# A minibinder for a Campylobacter canadensis nitroreductase family protein

A tryptophan projected from one of the target's helices, offering a broad aromatic face amid tyrosines, phenylalanines and charged side chains. The target was a nitroreductase family protein from Campylobacter canadensis, and its partner a 92-residue minibinder. Nothing was assayed: every structure and every effect on binding came from a model.

Target sequence: MNFDDCLKNRFSCRDFCKDFSLDNDTLTKLSKLAYLSPSASNMQEVKLCFVSNNILKTLKQELLKAFYENSKKSAFLNFYPANLAQNYKDKRFLNASKLYGLLNINKDDKNARLKQWAKNYEFFNANNAAFIYIDKDLDNGAIFDAGIFSANLINAATSLNINTCFQASVCEYNDIISNVLNINNVNFLCAIALGKATKDKINSFRSEKRAEFKIF

Starting binder: GVPREGLSDEEYDAALMAEARRLAAEVEELERELAEAEAGGASEEEIARLRATVDRAERILNGALDDVFNERGYVSPEDRAELAQYYIPPPQ

Co-folded model of the target and the binder:
């Protein structure tokens, strides 16, 4: 698949085949492609681990428990500033509302919304996930580098016909991830669910893409 | 929106909760008004106006809830649980 097709075909998969798992050769190939990403001064400070099968199952259980109990969050990366302008809040609301509309989830059906929200913490049934993290004393430059790295990993997966979902929400429980994986003195920035999309209608959802730009 | 300057983290979180509770009450009242208009056979034009008003109030409430659910964890788990029923979260 050429690069243009990867960008056009990439989507956020929200229902993965439960009986599909990536082998270590494929995960190694994805890692090697992602580490071709540029980094500030070639520090290569963006860290990656893959979590699969039984360890991922344990992590799903701990994250789901924390979600349903509304456990205290330990997020390092806040994706939104305090007092985000209303026009951006409106865009987030519109996008979420279109997704729930596709699923025929009535706005009054609070349990259905909660169950859909909870699926983030099950990695949408994926059996493989990547976690992107940095040492705890790193900041804005490493976060920016991690964004480049994550995009390259997602498009590398797409080029191999592997479906993905970028997930910010699971890293709100940074301390749970650190404890389950026994990876300390780091900050988790995002997760990426990896697998094969089912034919479920949720996987037909596409967010609107608009860009303004200037040429000087 | 709730201003951030001049507030401690605790004061800011309390203000976020108060605003979200006020907005939730407004949405519930507007939803009752719409339901009464529908049951009472109001015109299609009046129903459309009330729906638009409800939709706007819901967007504003959800924006306030974004602040509650995405802030630094000074809002207690019990307070978050109270408001989760009104929240339409991002899809991932």
């Amino acid at each position: 698949m050429n690069f243009d097709d990867c960008l056009k075909n990439r989507f956020s998969c929200r229902d993965f085949c439960k009986d599909f798992s990536l082998d270590n050769d494929t995960l190694t190939k994805l890692s090697k492609l992602a580490y071709l990403s540029p980094s500030a001064s070639n520090m290569q400070e963006v860290k990656l681990c893959f979590v699969s099968n039984n360890i991922l199952k344990t992590l799903k259980q701990e994250l789901l428990k924390a979600f349903y109990e509304n456990s205290k969050k330990s997020a390092f990366l806040n994706f939104y500033p305090a007092n985000l302008a209303q026009n951006y809040k409106d865009k987030r609301f519109l996008n979420a509302s279109k997704l729930y509309g596709l699923l025929n989830i009535n706005k009054d059906d609070k349990n259905a919304r909660l169950k859909q929200w909870a699926k983030n913490y099950e990695f949408f049934n994926a059996n493989n996930a990547a976690f992107i993290y940095i040492d705890k004393d790193l900041d804005n430059g490493a976060i920016f580098d991690a964004g480049i790295f994550s995009a390259n990993l997602i498009n590398a997966a797409t080029s191999l016909n592997i479906n993905t979902c970028f997930q910010a929400s699971v890293c709100e429980y940074n301390d749970i991830i650190s404890n389950v994986l026994n990876i300390n003195n780091v900050n988790f920035l995002c997760a990426i669910a990896l697998g094969k999309a089912t034919k479920d209608k949720i996987n037909s959802f596409r967010s609107e893409k608009r860009a303004e730009f200037k040429i000087f | 929106g709730v201003p951030r300057e001049g507030l401690s983290d605790e004061e800011y979180d309390a203000a976020l909760m108060a605003e979200a509770r006020r907005l939730a009450a407004e949405v519930e009242e507007l939803e009752r008004e719409l339901a009464e208009a529908e049951a009472g056979g109001a015109s299609e034009e009046e129903i459309a106006r009330l729906r638009a008003t409800v939709d706007r109030a819901e967007r504003i409430l959800n924006g306030a809830l974004d602040d509650v659910f995405n802030e630094r964890g000074y809002v207690s788990p019990e307070d978050r649980a109270e408001l989760a029923q009104y929240y339409i979260p991002p899809p991932q």

The binder met the target mainly through its second and third helices and its C-terminal tail. Each design introduced changes into the template, the best binder up to that point.

## R59E and Y87D

The main consequence of R59E with Y87D was a much weaker predicted interaction. The binder's Arg59 had formed a salt bridge with target Asp90 and lain against Phe93, while its Tyr87 had rested on target Trp117. The variant could not be placed reliably. Charge repulsion at Asp90 and the loss of an aromatic partner for Trp117 were both plausible causes.

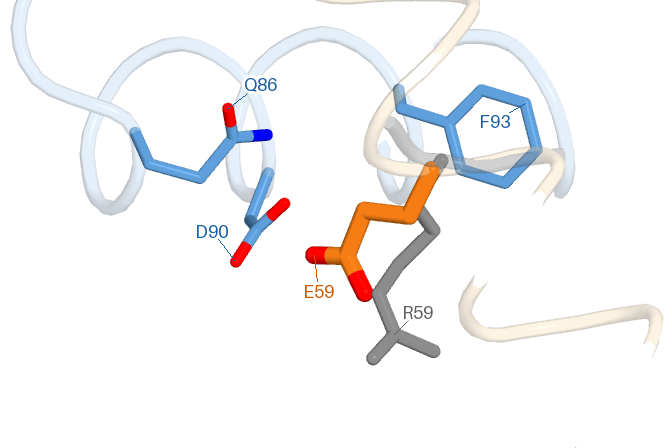
R59E overlaid on the template's pose near target Gln86, Asp90 and Phe93, with the old side chain gray, the new one orange and target residues blue. Here and below, any dashes link polar atoms that lie close in one sampled model; the description keeps to bonds found in a majority of the models.

## P77S and I88R

The complex with the P77S and I88R variant was predicted to be far less tight than the template's. Binder Pro77 had touched target Asn70, and Ile88 had nestled among the target's Phe93, Ala96 and Tyr100. No dependable pose emerged, but arginine seemed ill suited to a nonpolar patch bordered by positive charges.

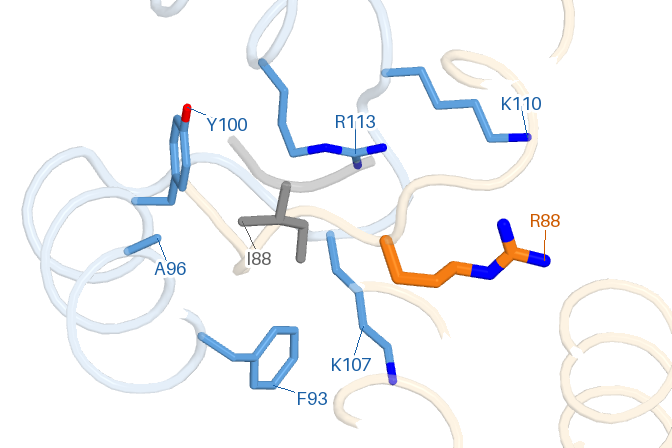
I88R overlaid on the template's pose, with target Phe93, Ala96, Tyr100 and Arg113.

## Y86H and Q92M

With Y86H and Q92M, the binder was expected to hold the target less well. Its Tyr86 had only grazed target Arg113, whereas its Gln92 had hydrogen-bonded to Arg14 and touched Cys165. Methionine lacked glutamine's polar amide, which may have mattered, although the variant's placement was too uncertain to tell.

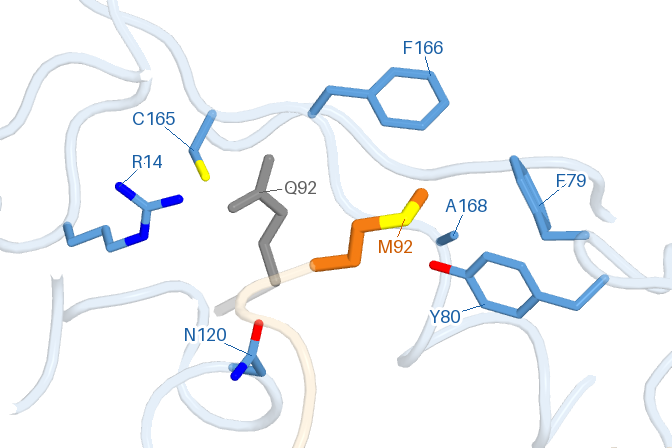
Q92M near target Arg14, Asn120 and Cys165.

## N62M and P91Q

For the N62M and P91Q variant, computed affinity fell steeply. Binder Asn62 had leaned on target Phe93, and Pro91 on Ala96 and Leu99. The model settled on no clear arrangement. Exchanging a rigid, nonpolar ring for flexible glutamine might have loosened the tail, though either change could have been responsible.

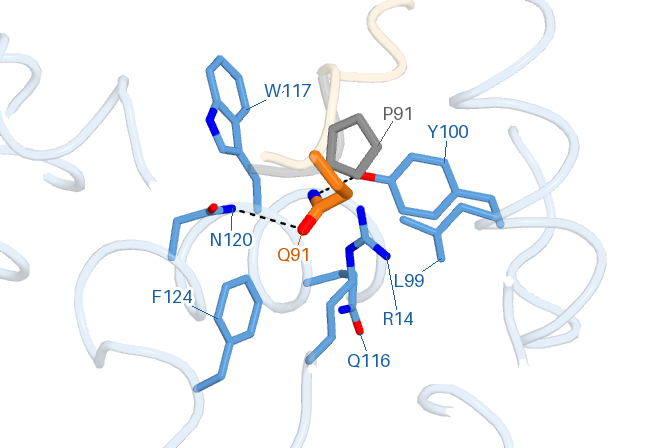
P91Q near target Leu99, Tyr100 and Trp117.

## N70L and I88W

Together, N70L and I88W strengthened the predicted interaction. The binder's Asn70 had merely brushed target Tyr80; leucine settled against that ring, as did binder Asp66 and Glu71, the latter also reaching target Ala82. Trp88 kept isoleucine's contacts with target Phe93 and Tyr100, gave up Ala96, extended to Lys107 and Arg113, and made a backbone hydrogen bond with Arg92.

A large indole can cover both aromatic rings and the hydrocarbon stems of basic residues, which probably suited this patch. The gain belonged to the pair of changes, and this design became the template.

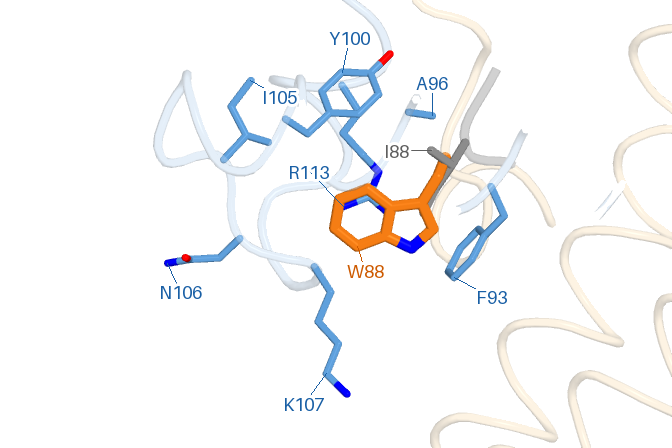
I88W among target Phe93, Tyr100, Lys107 and Arg113.

## F69D and W88Y

The variant carrying F69D and W88Y was modelled as binding far less tightly than the template. Binder Phe69 had lain against target Trp117, with a backbone hydrogen bond to Lys73, and Trp88 had stretched from target Phe93 to Arg113. No trustworthy pose was found. Aspartate offered little to an indole, and tyrosine may have been too small to replace tryptophan.

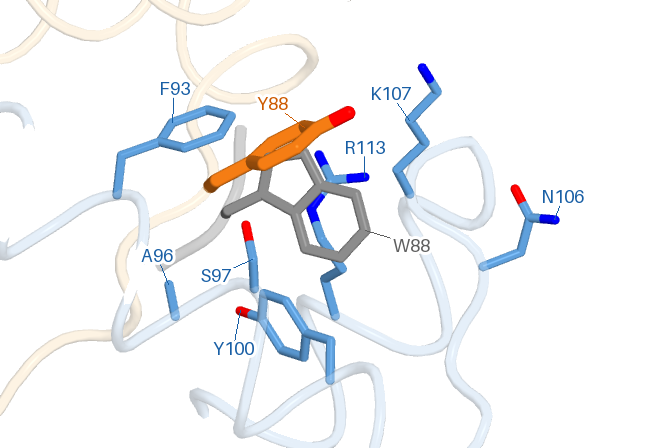
W88Y among target Phe93, Tyr100, Lys107 and Arg113.

## E71K and S76Q

E71K with S76Q gave a poorer predicted binder. Glu71 had fitted against target Tyr80 and Ala82, but lysine only skimmed them, and binder Asp66 also lost Tyr80. Serine and glutamine at position 76 were equally marginal to target Asn70. The loss therefore seemed to lie around Tyr80.

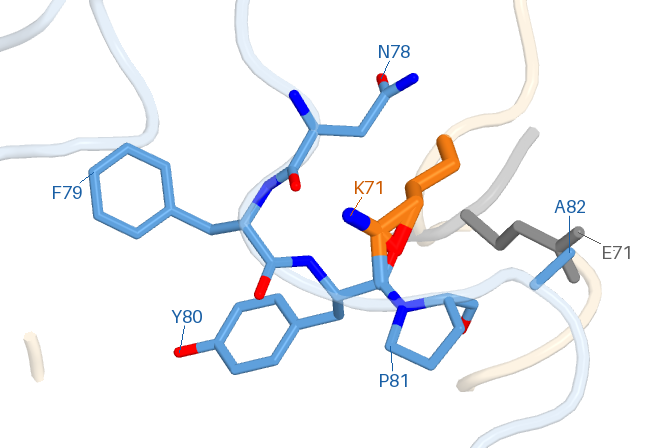
E71K beside target Tyr80, Pro81 and Ala82.

## L70H and Y86F

Under L70H and Y86F, expected affinity declined. Histidine gave up leucine's contact with target Tyr80 and hydrogen-bonded to Glu172, while binder Asp66 and Glu71 also left Tyr80. Phe86, like the tyrosine before it, scarcely met target Arg113. The new hydrogen bond apparently did not repay the lost packing.

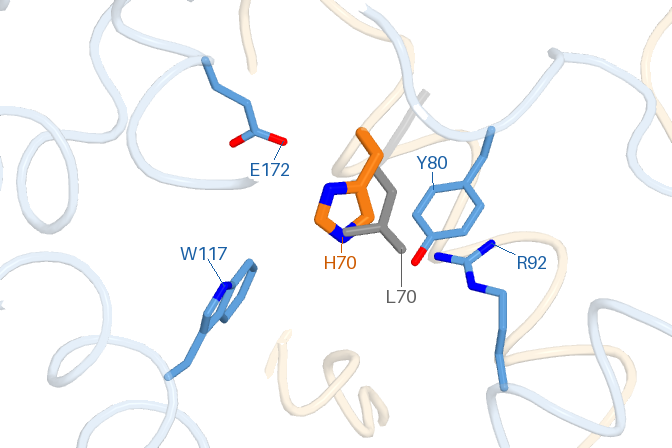
L70H with target Tyr80, Arg92, Trp117 and Glu172.

## A18R and A84M

The net effect of A18R and A84M was a stronger predicted interaction. Binder position 18, in the first helix, made no lasting target contact as either residue. Ala84, in the third helix, had hardly reached target Arg113, but methionine lay against Lys110, Arg113, Leu114 and Trp117 and formed a backbone hydrogen bond with Arg113.

Binder Gly73 and Ala81 gained backbone hydrogen bonds with target Asn70 and Lys110, respectively, although Gln85 lost its packing against Lys110. Methionine filling a vacant nonpolar space was the likelier explanation, but it was not tested alone. Both changes entered the template.

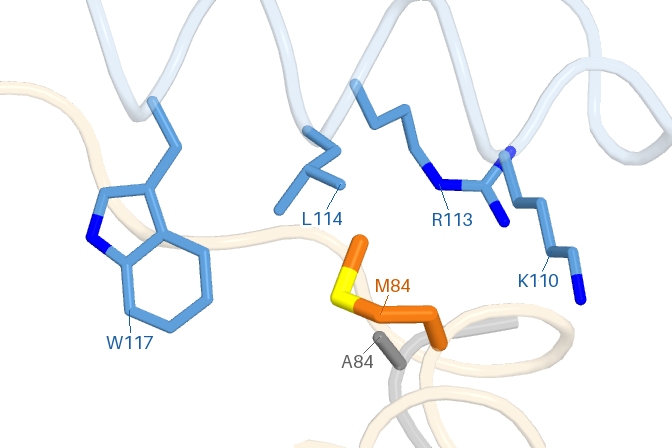
A84M with target Lys110, Arg113, Leu114 and Trp117.

## G63N and L70Y

The G63N and L70Y variant formed a looser predicted complex than the new template. Binder Gly63 had made a backbone hydrogen bond with target Lys89; asparagine instead leaned on Lys89 and bonded to Asp90. Tyr70 abandoned target Tyr80 and only grazed Trp117 and Glu172. Binder Glu71 also lost Tyr80, and Gly73 its bond to target Asn70, suggesting that the end of the second helix fitted less well.

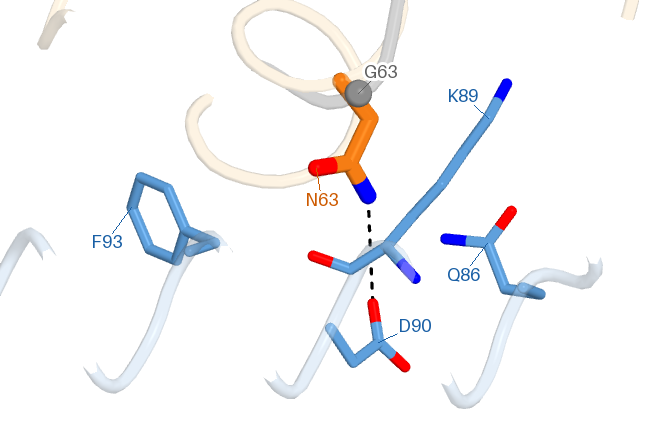
G63N near target Gln86, Lys89, Asp90 and Phe93.

## R4M and E58L

Bearing R4M and E58L, the binder was predicted to bind less well. Position 4 remained peripheral, brushing target Ala82 in place of Asn83. Binder Glu58 had formed a salt bridge with target Lys107, whereas leucine found no steady partner. That missing charge pair was the most evident cost.

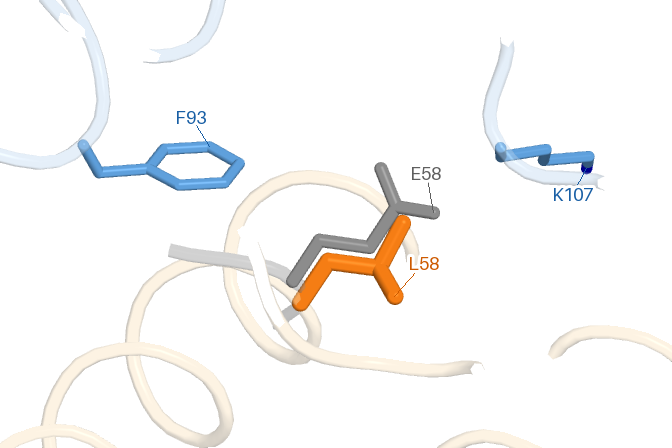
E58L near target Phe93 and Lys107.

## I60N and R80F

For I60N with R80F, modelled affinity dropped. Position 60 stayed at the fringe of target Gln86. Binder Arg80 had hydrogen-bonded to the backbone of target Phe67 and Tyr68 and touched Phe67 and Asn70. Phenylalanine, unable to donate such bonds, turned to Leu114 and Trp117.

Binder Glu71, Gly73 and Gln92 also lost their contacts with target Tyr80, Asn70 and Arg14, respectively. Nonpolar contact seemed a poor substitute for arginine's polar anchor.

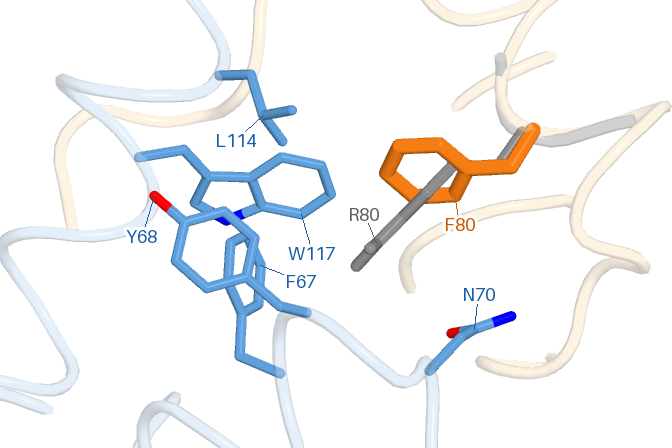
R80F with target Phe67, Tyr68, Asn70, Leu114 and Trp117.

## D67A and L70E

D67A and L70E greatly weakened the predicted interaction. Alanine removed the salt bridge between binder Asp67 and target Lys89, while Glu70 still touched target Tyr80. The binder shifted, and its Gln92 gained a hydrogen bond to target Ser12, but Gly63 lost target Lys89, Glu71 lost Tyr80 and Gly73 lost Asn70. The salt bridge may have helped hold the helix in register.

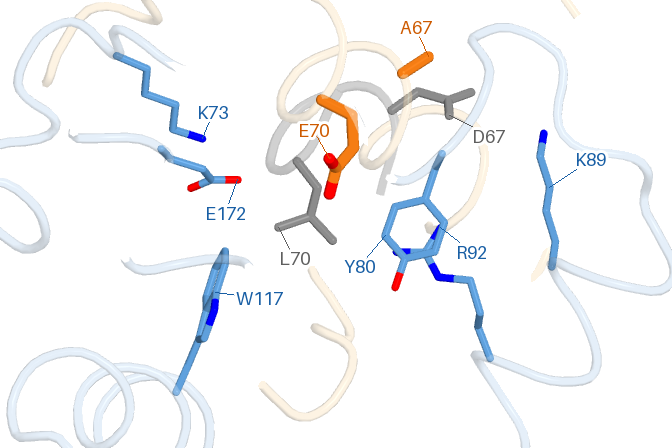
L70E and D67A with target Tyr80, Lys89, Arg92 and Glu172.

## L70H and W88R

The complex containing L70H and W88R was computed to be much less tight. Histidine again left target Tyr80, this time barely meeting Lys73. Arg88 retained target Phe93 and Tyr100 and added Ser97, but surrendered the template's contacts with Ile105, Asn106, Lys107 and Arg113. Several contacts elsewhere also lapsed. As with I88R, a positive charge seemed unwelcome beside these basic residues, though it was never tested alone.

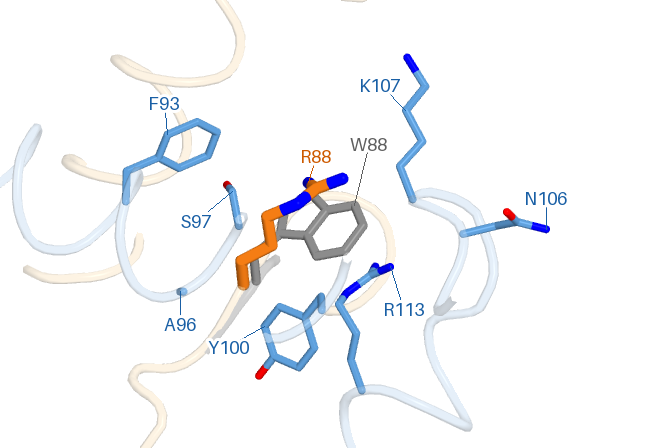
W88R among target Phe93, Ser97, Tyr100, Lys107 and Arg113.

## P89I and P91D

With P89I and P91D, the binder was expected to bind far worse. Pro89 had touched target Arg113 and Trp117, with a backbone hydrogen bond to Tyr100; isoleucine moved to Arg92, Phe93 and Ala96. Asp91 left proline's place by target Ala96 and Leu99 for Trp117, Asn120 and Ser169, close to the like charge of Glu172.

Despite some new contacts elsewhere, binder Phe69 lost both target Lys73 and Trp117. The prolines had probably held the tail in a shape that fitted the site.

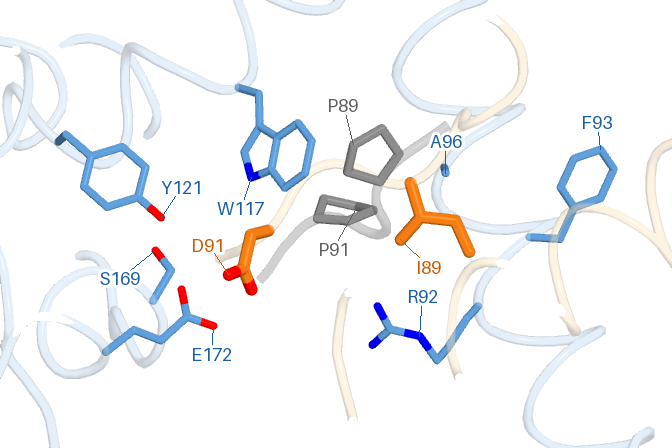
P91D and P89I, with the template overlaid on the new pose, near target Phe93, Ala96, Trp117 and Glu172.

## F69W and R72F

For the F69W and R72F variant, predicted affinity fell sharply. Binder Trp69 still met target Trp117 but lacked Phe69's backbone hydrogen bond with Lys73. Arg72 had just brushed that lysine, and phenylalanine made no steady contact. Binder Glu71, Gly73 and Pro90 lost target Tyr80, Asn70 and Arg92, respectively. Added bulk may have unsettled the helix end, although the contacts did not fully explain so large a loss.

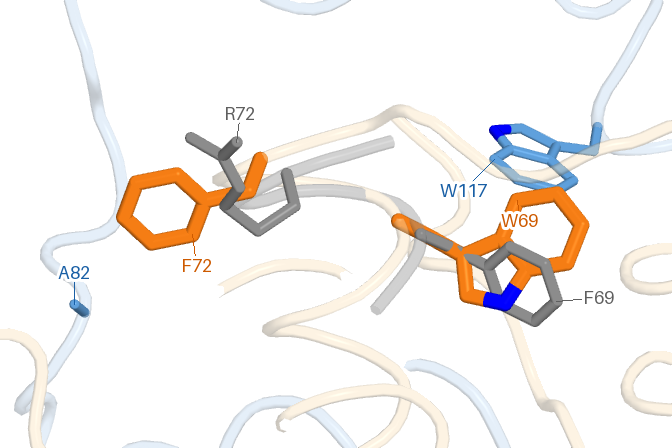
F69W and R72F with target Ala82 and Trp117.

## What the target favored

The best design carried A18R, N70L, A84M and I88W. It was predicted to bind far better than the starting binder, with a confidently modelled interface.

Final binder: GVPREGLSDEEYDAALMREARRLAAEVEELERELAEAEAGGASEEEIARLRATVDRAERILNGALDDVFLERGYVSPEDRAELMQYYWPPPQ

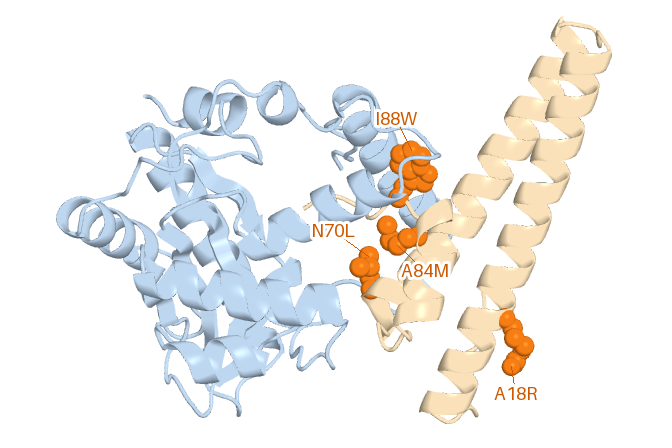
The final complex, with the target pale blue, the binder pale orange and the side chains that differ from the start as orange spheres.

The predictions favored well-fitted nonpolar side chains on the binder: tryptophan at 88 between target Phe93, Tyr100 and Arg113, methionine at 84 beside Leu114 and Trp117, and leucine at 70 against Tyr80. They also favored keeping binder Phe69 and Tyr87 against target Trp117, and prolines at 89 and 91 in the tail.

Around these, the favored polar pattern placed binder Glu58, Asp66 and Asp67 opposite target Lys107, Arg92 and Lys89, and binder Arg59 opposite Asp90. Binder Arg80 bonded to the backbone of target Phe67 and Tyr68, Glu71 lay by Tyr80 and Ala82, and Gly63 and Gln92 supplied further hydrogen bonds.

The predictions argued against breaking those charge pairs, replacing the tail prolines, putting arginine at 88, or placing polar or aromatic residues at 70. Because changes always came in pairs, each of these single-position preferences remained an inference.